Engineer: The design is a nanobody against an HTH hxlR-type domain-containing protein from Methanobacteriaceae.

Target: MVEKFIIKQCPIELTMKLINKKWVIQLIRDMFFGASRFNEFKENKPNLSNKVLSNCLKEMEHNNLIKKIVDEEDSTNIEYKLTEKGLALNKILYELAMFSLNMDVDNEYYSKEDKIQIEKIFRNQLMK

Starting nanobody: QVQLQESGGGLVQPGGSLRLSCAASGFTLRKNFMYWVRQAPEKGLEWVSVILPRGGDTYYADSVKGRFTVSRDNAKNTLYLQMNSLKPEDAAQYYCAKEDLLSSSRENNVRGQGTQVTVSS

Computed backbone of the complex, before any changes:
Amino acid sequence: MVEKFIIKQCPIELTMKLINKKWVIQLIRDMFFGASRFNEFKENKPNLSNKVLSNCLKEMEHNNLIKKIVDEEDSTNIEYKLTEKGLALNKILYELAMFSLNMDVDNEYYSKEDKIQIEKIFRNQLMK
Amino acid sequence: QVQLQESGGGLVQPGGSLRLSCAASGFTLRKNFMYWVRQAPEKGLEWVSVILPRGGDTYYADSVKGRFTVSRDNAKNTLYLQMNSLKPEDAAQYYCAKEDLLSSSRENNVRGQGTQVTVSS
């Protein structure tokens, strides 16, 4: 009797379904750095429209990467927080940063001292 | 217009203390990565410390850790650097800077004119 096989997918491809969309990784990064409000996510992102941001946050919530928290006493007080699943992306973000910082030897954006400070910041914000 | 103005430099003996201030205008200090950097004669810019947006986590260069403290007063929109146990090698022009580590653009990076710290033996 032959066991019924299950079609498998590469675990990386499963992760890519969640994060391979514009802004998702940047928004999760911003949440690790303390952003939680709609207007905070737009800071220093001139190409991020309100419509695109709203759709992105809705999709991230649907995928259980974030949760929307509304203050019971003030319905206009809305925050977005990482879920346990969203928090688990921390090592991926760290390695994305370390690749550009250290492994791209032609990187002209960072001095040696910049690399030291930036690595400290990212380690403590992401790898706590 | 975005501006940063440092003050509080001066002459101090080794082991002494100084507190630098950086008044910010044209932007909200709490929303930005705020840096202290320094430049000694015939040397490049050296990173000293940073305070992160919102939550206010702080980081220091190894050469100043334990002796210097960065802080901010969000109501006054002012950044501070408390410098204790000063050494001759701390003598430099000190600058505060607004640099956005998380932005894809560096157009909004700003540095003040600096304030001189002199440590004489």
């Amino acid at each position: 009797m032959v066991e019924k096989f299950i079609i498998k997918q590469c675990p990386i491809e499963l992760t890519m379904k969640l994060i391979n969309k514009k802004w998702v990784i940047q928004l999760i990064r911003d949440m690790f750095f303390g952003a939680s409000r709609f207007n905070e996510f737009k800071e220093n992102k001139p190409n991020l429209s309100n419509k695109v941001l709203s759709n992105c946050l809705k999709e991230m919530e649907h995928n259980n990467l974030i949760k929307k928290i509304v203050d019971e006493e003030d319905s206009t007080n809305i925050e977005y927080k990482l879920t346990e699943k969203g928090l688990a992306l921390n090592k991926i973000l760290y390695e994305l940063a370390m690749f550009s910082l250290n492994m791209d030897v032609d990187n002209e954006y960072y001095s040696k001292e910049d690399k030291i400070q930036i690595e400290k910041i990212f380690r403590n914000q992401l790898m706590k | 217009q975005v501006q940063l103005q440092e003050s509080g430099g001066g002459l101090v003996q080794p082991g002494g203390s100084l507190r630098l201030s950086c008044a910010a205008s044209g932007f909200t200090l709490r929303k930005n990565f705020m840096y202290w950097v320094r430049q000694a004669p015939e040397k490049g810019l050296e990173w000293v410390s940073v305070i992160l947006p919102r939550g206010g986590d702080t980081y220091y260069a190894d050469s100043v850790k334990g002796r210097f403290t960065v802080s901010r007063d969000n109501a006054k929109n002012t950044l501070y650097l408390q410098m204790n146990s000063l050494k001759p090698e701390d003598a430099a022009q000190y600058y505060c800077a607004k640099e956005d580590l998380l932005s894809s653009s560096r157009e909004n990076n700003v540095r003040g004119q600096g304030t001189q710290v002199t440590v004489s033996s």

How does it sit?

Analyst: The structures here are modelled, so every effect on binding is a prediction rather than a measurement. Numbering is sequential along each chain, without an antibody scheme.

Binder F33, V50, L52, L101 and L102 cover a greasy patch formed by target F33, I118, I121 and F122. Binder W47, D57 and Y59 lie along the target helix carrying Q117, K120, N124 and Q125. At a polar edge, binder K31 and R54 form salt bridges with target E43.

Engineer: What does R106L do in CDR3?

Analyst: Binder R106 only grazes target Y109 and Y110, yet the change is expected to hurt. The nanobody can no longer be placed with confidence, which such light contacts do not explain. The starting design remains the template, the best design so far and the base for each new variant.

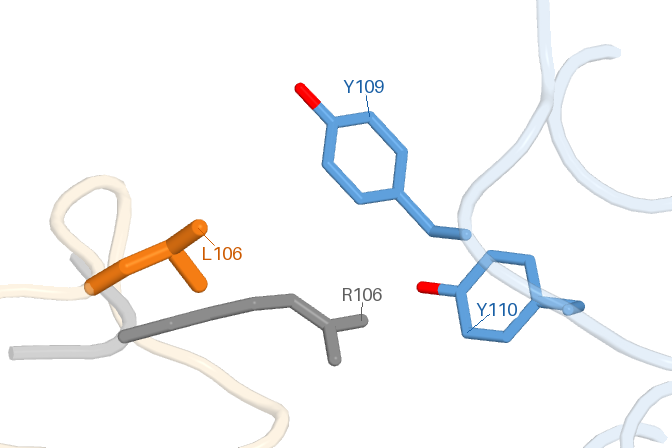
R106L beside target Y109 and Y110, with the old side chain gray, the new one orange and target residues blue. In every panel, a dashed line is a polar contact in that particular model; the description keeps to bonds found in a majority of the models.

Engineer: And reversing a charge in CDR1 with K31D?

Analyst: The lysine rests against target E43 and pairs with its charge. The modelled interface is about as good either way, so K31 stays. The aspartate sits near the like charges of target E40 and E43, and binder R54 loses its bridge to E43. Among other shifts, binder R30 gains a bridge to target E40 and binder N32 a hydrogen bond to target N44, which may compensate.

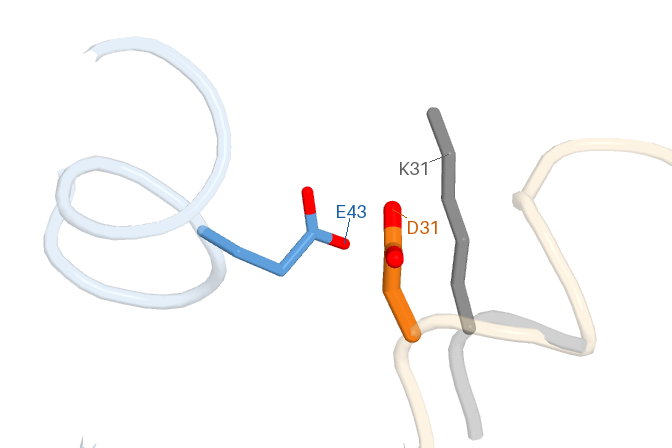
K31D next to target E43.

Engineer: What about L101F in CDR3?

Analyst: The leucine nestles among target I118, I121 and F122. Phenylalanine is predicted to destabilize the complex greatly, and no reliable binding position emerges. Both residues are hydrophobic, so the rigid ring is probably the wrong size or shape for this site.

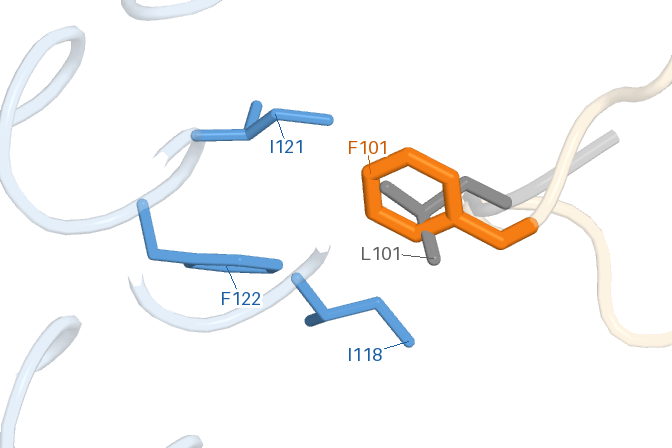
L101F with target I118, I121 and F122.

Engineer: And the same change next door, L102F?

Analyst: This leucine lies against target R29 and F33, and its backbone hydrogen-bonds to R29. The modelled interface improves, and the variant becomes the template. Phenylalanine keeps both partners but loses the hydrogen bond. Its flat face may fit better against the target's aromatic ring and long arginine side chain.

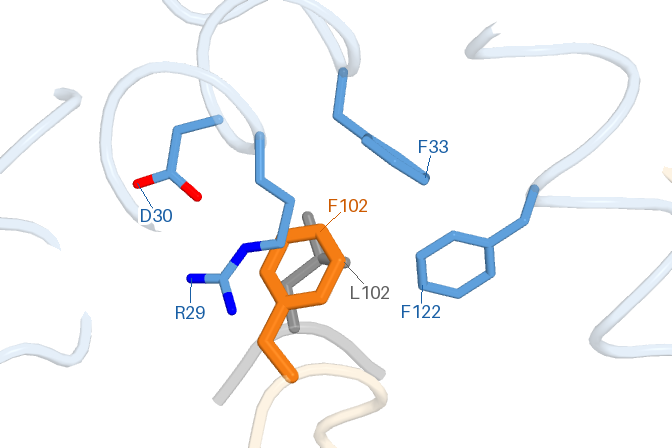
L102F among target R29, D30, F33 and F122.

Engineer: How does F102V compare?

Analyst: It replaces the ring that meets target R29 and F33, and is expected to hurt badly. The binder's placement becomes uncertain. Valine is short and branches near the backbone, so it probably cannot cover the same surface.

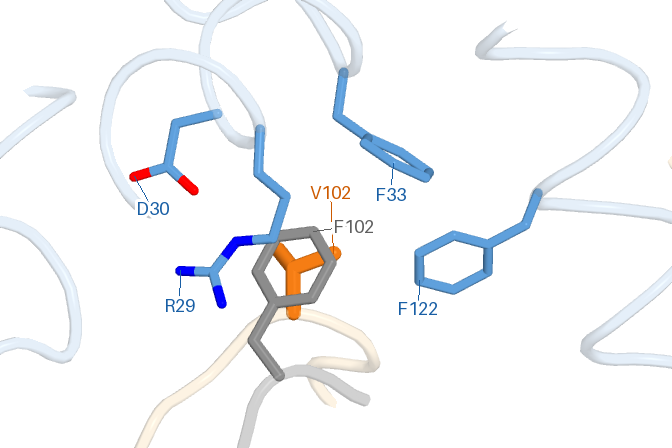
F102V with target R29, D30, F33 and F122.

Engineer: What about F102Q?

Analyst: Again the ring against target R29 and F33 goes. The modelled interface deteriorates sharply, with no dependable arrangement to inspect. Glutamine reaches farther than valine, but its polar amide is likely a poor substitute for a broad nonpolar face. F102 stays.

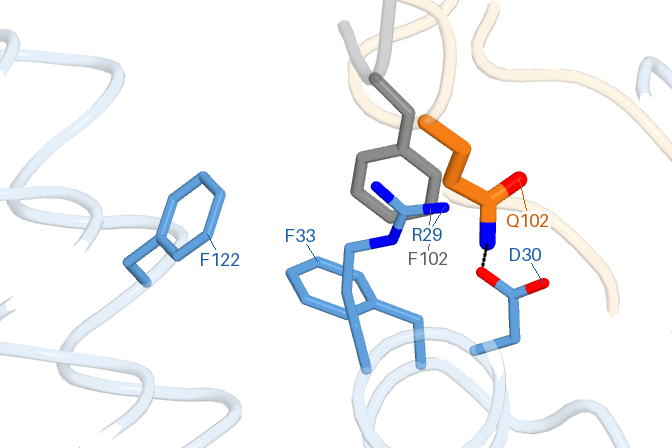
F102Q near target R29, D30, F33 and F122.

Engineer: In CDR2, what happens with L52Y?

Analyst: Binder L52 fits among target F33, I121 and Q125. Tyrosine is predicted to destabilize the complex severely, leaving the docking unresolved. A plausible reason is that a site suited to leucine has no room for a longer ring with a polar tip.

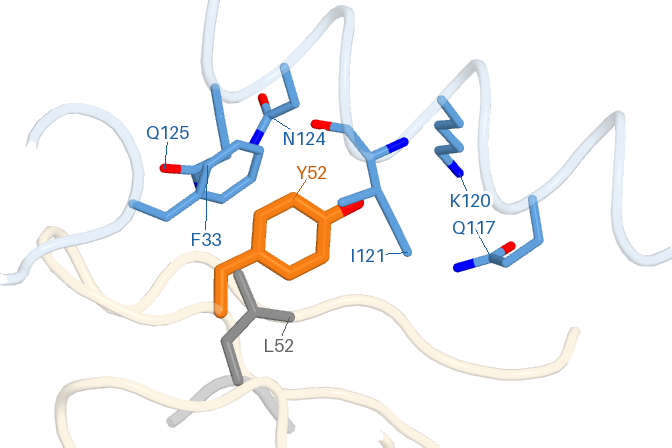
L52Y with target residues including F33, I121 and Q125.

Engineer: And K31L?

Analyst: In this template, the lysine touches target E43 and makes a backbone hydrogen bond to target N44. The change is expected to make little difference and is not carried forward. Leucine leans on target E40 and E43, while binder R30 and N32 gain polar contacts. Those gains may be offset as binder R54 loses its salt bridge and binder V50 its packing against target I121.

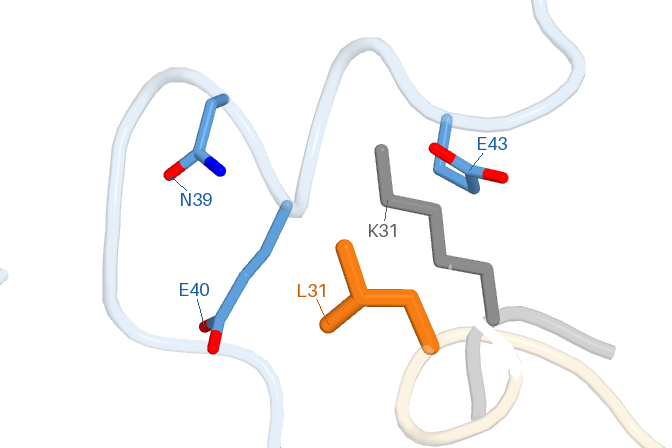
K31L beside target N39, E40 and E43.

Engineer: What does R54I do?

Analyst: The CDR2 arginine lies against target E40 and bridges to target E43. Isoleucine is predicted to stabilize the complex, and it joins F102 in the template. It contacts target G34, A35 and E40, while binder R30 pairs with target E40 and binder N32 hydrogen-bonds to target E43 and N44. Binder V50 loses its packing, and binder D62 its bridge to target K120. A compact nonpolar side chain may suit the target's small loop residues well enough to outweigh the losses.

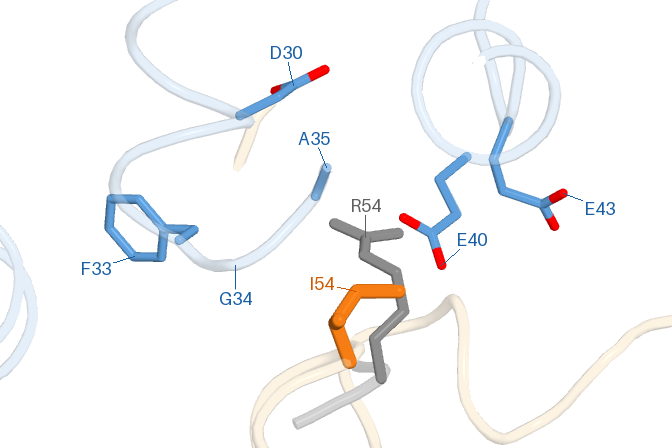
R54I with target residues including G34, A35, E40 and E43.

Engineer: How does K31L fare on this template?

Analyst: Here the lysine simply rests on target E43. The change is expected to help, and L31 is carried forward. Leucine again touches target E40 and E43, probably along the carbon portions of their side chains. With I54 present, the lysine has no polar bond to the target to give up, which may be why the same change has a different outcome.

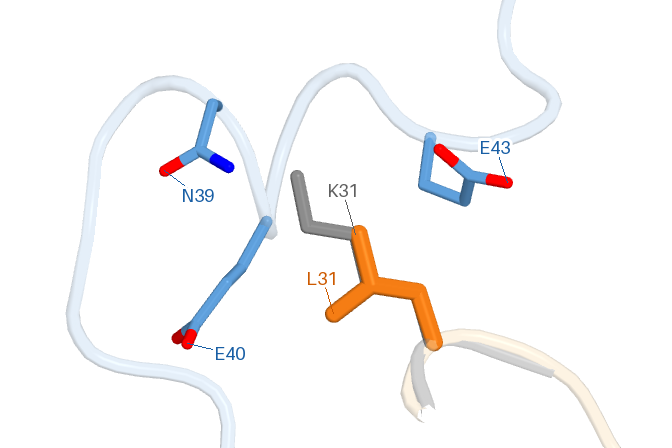
K31L with target N39, E40 and E43.

Engineer: What about D100R in CDR3?

Analyst: The aspartate sits against target N44. With arginine the modelled interface deteriorates, so D100 stays. The new side chain merely brushes target Y109. Binder S104 gains contacts with target W23 and N44, but binder R106 loses its hydrogen bond to the backbone of target Y109. The loop seems to settle into a less favorable arrangement.

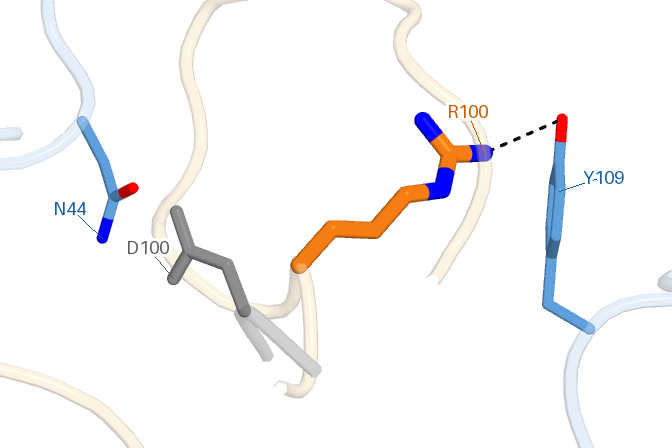
D100R near target N44 and Y109.

Engineer: And F102D, which puts an acid near target R29?

Analyst: The phenylalanine covers both that arginine and target F33. Aspartate is expected to hurt greatly, and no trustworthy placement results. Any charge attraction probably fails to repay the lost packing and the cost of removing water from a carboxylate.

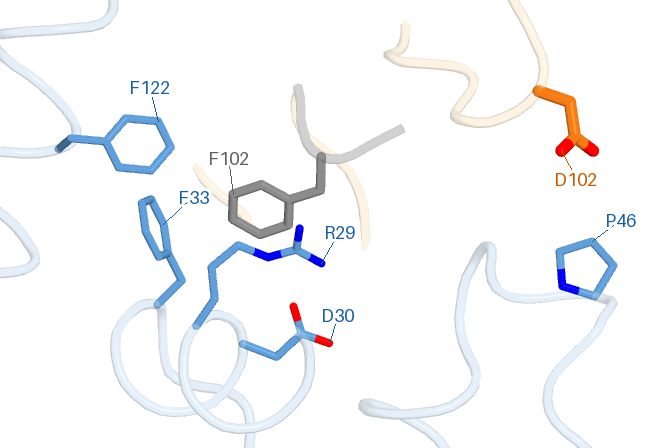
F102D overlaid on the template's pose, with target R29, D30, F33, P46 and F122.

Engineer: What does V50Q do in CDR2?

Analyst: The valine now makes only glancing contact with target I121. Glutamine is predicted to destabilize the complex strongly. It just skims target Q117 and I121, so the contacts do not explain the size of the effect. An amide may be poorly tolerated beside the hydrophobic patch.

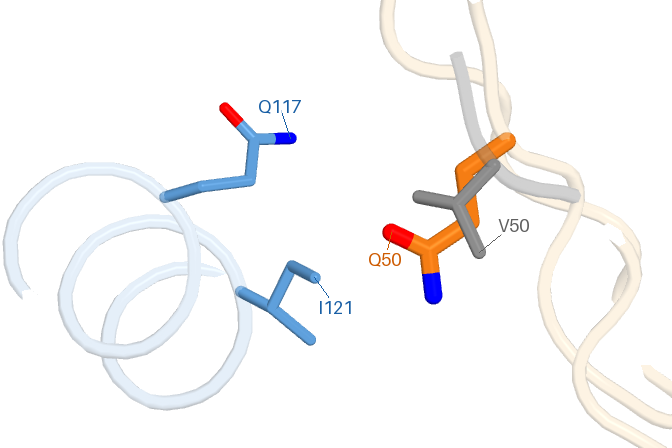
V50Q beside target Q117 and I121.

Engineer: And F33L in the binder's CDR1?

Analyst: Binder F33 meets the target's own F33. With leucine, the modelled interface deteriorates markedly. The shorter side chain holds no consistent contact with the target. Binder F102 gains a backbone hydrogen bond to target R29, while binder R106 loses its bond to target Y109. The ring's reach and flat face appear to matter.

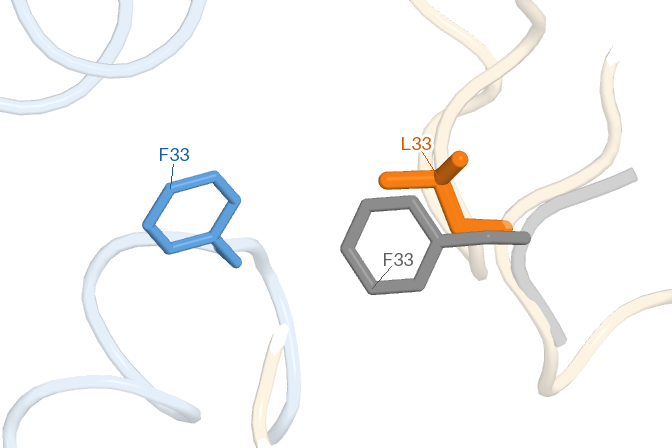
Binder change F33L opposite target F33.

Engineer: How about P53M in CDR2?

Analyst: The proline scarcely reaches target F33. Methionine is expected to hurt, although it makes fuller contact with target D30 and F33. Proline restricts the backbone, and its hold on the loop's shape may be worth more than the added packing.

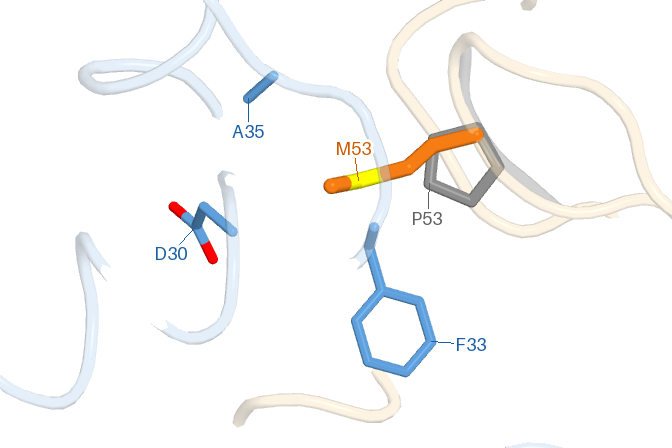
P53M with target D30, F33 and A35.

Engineer: What happens with V50I?

Analyst: The valine is at the fringe of target I121. Predicted stability is essentially unchanged, and the template keeps V50. Isoleucine makes firmer contact with I121, but binder D100 loses its contact with target N44, perhaps an even trade. Compared with glutamine, a branched nonpolar residue seems well tolerated.

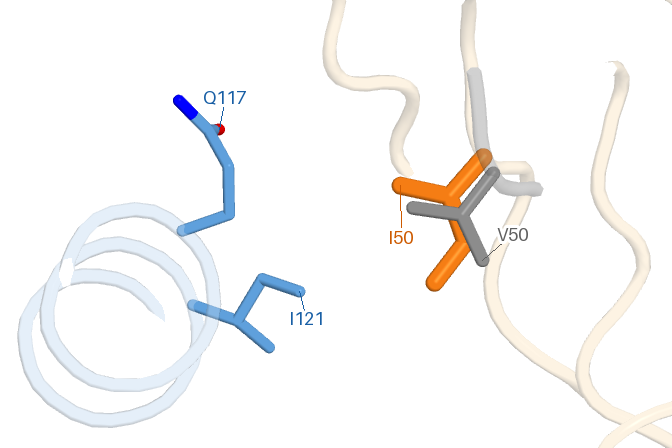
V50I next to target Q117 and I121.

Engineer: And F102Y?

Analyst: This adds a hydroxyl to the ring lying against target R29 and F33. It is predicted to destabilize the complex greatly. Tyrosine keeps both contacts, but binder L101 no longer packs against target F122. The hydroxyl may crowd the site or lack a partner, disturbing the neighboring leucine.

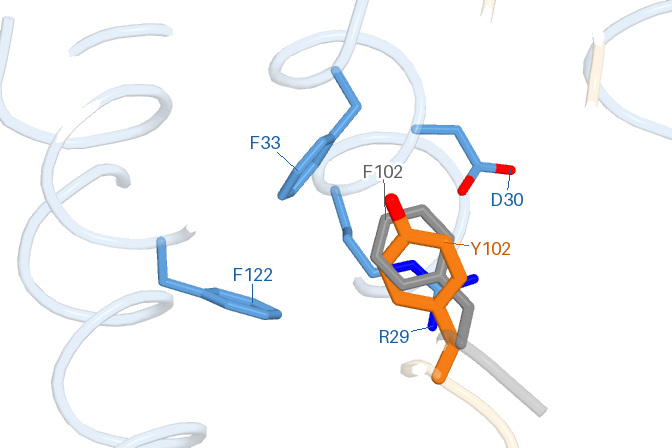
F102Y among target R29, D30, F33 and F122.

Engineer: What about I54K?

Analyst: The isoleucine covers target G34, A35 and E40. The modelled interface deteriorates steeply with lysine. It still touches target G34 and E40, bridges to E40 and hydrogen-bonds to target S36, but it leaves target A35 and comes near the positive charge of target R37. Together with the arginine result, this suggests that nonpolar fit counts for more here than a salt bridge.

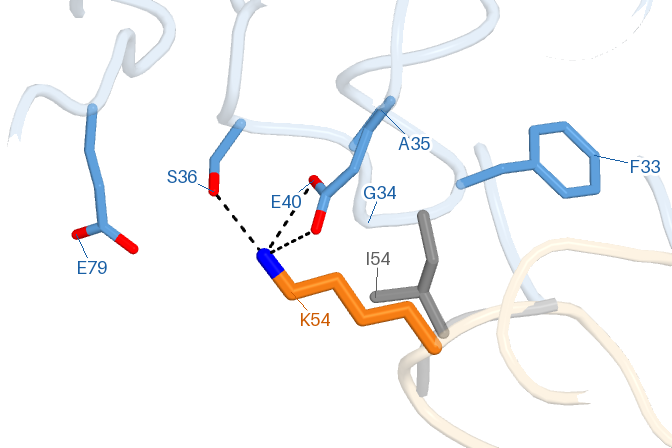
I54K with target residues including G34, A35, S36 and E40.

Engineer: Which design comes out best overall?

Analyst: The one carrying K31L, R54I and L102F. It is predicted to be far better than the start, though confidence in its interface is only moderate.

Final nanobody: QVQLQESGGGLVQPGGSLRLSCAASGFTLRLNFMYWVRQAPEKGLEWVSVILPIGGDTYYADSVKGRFTVSRDNAKNTLYLQMNSLKPEDAAQYYCAKEDLFSSSRENNVRGQGTQVTVSS

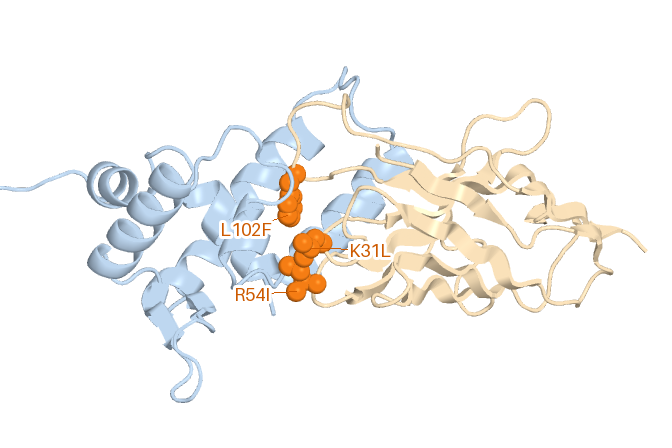
The whole final complex, with the target pale blue, the binder pale orange and side chains that differ from the start as orange spheres.

Engineer: So what does this target want from a binder?

Analyst: The predictions favor a closely fitted nonpolar surface over target F33, I118, I121 and F122, extending to target R29. On the binder, that means phenylalanine at 33 and 102, leucine at 52 and 101, and valine or isoleucine at 50. Even near the acidic target E40 and E43, they favor isoleucine at binder position 54 and, once that is present, leucine at 31.

Polar contacts surround this core. Binder R30 pairs with target E40, and binder N32 bonds to target E43 and N44. Binder D57 and Y59 bond to target Q125, though no variant tests any of these binder residues. The predictions also favor keeping binder P53, D100 and R106, the last of which ends up bonded to the backbone of target E108 and Y109.

They argue against bulky rings at binder positions 52 and 101, leucine at 33, glutamine at 50 and a positive charge at 54. At 102, they disfavor smaller or more polar side chains, even tyrosine.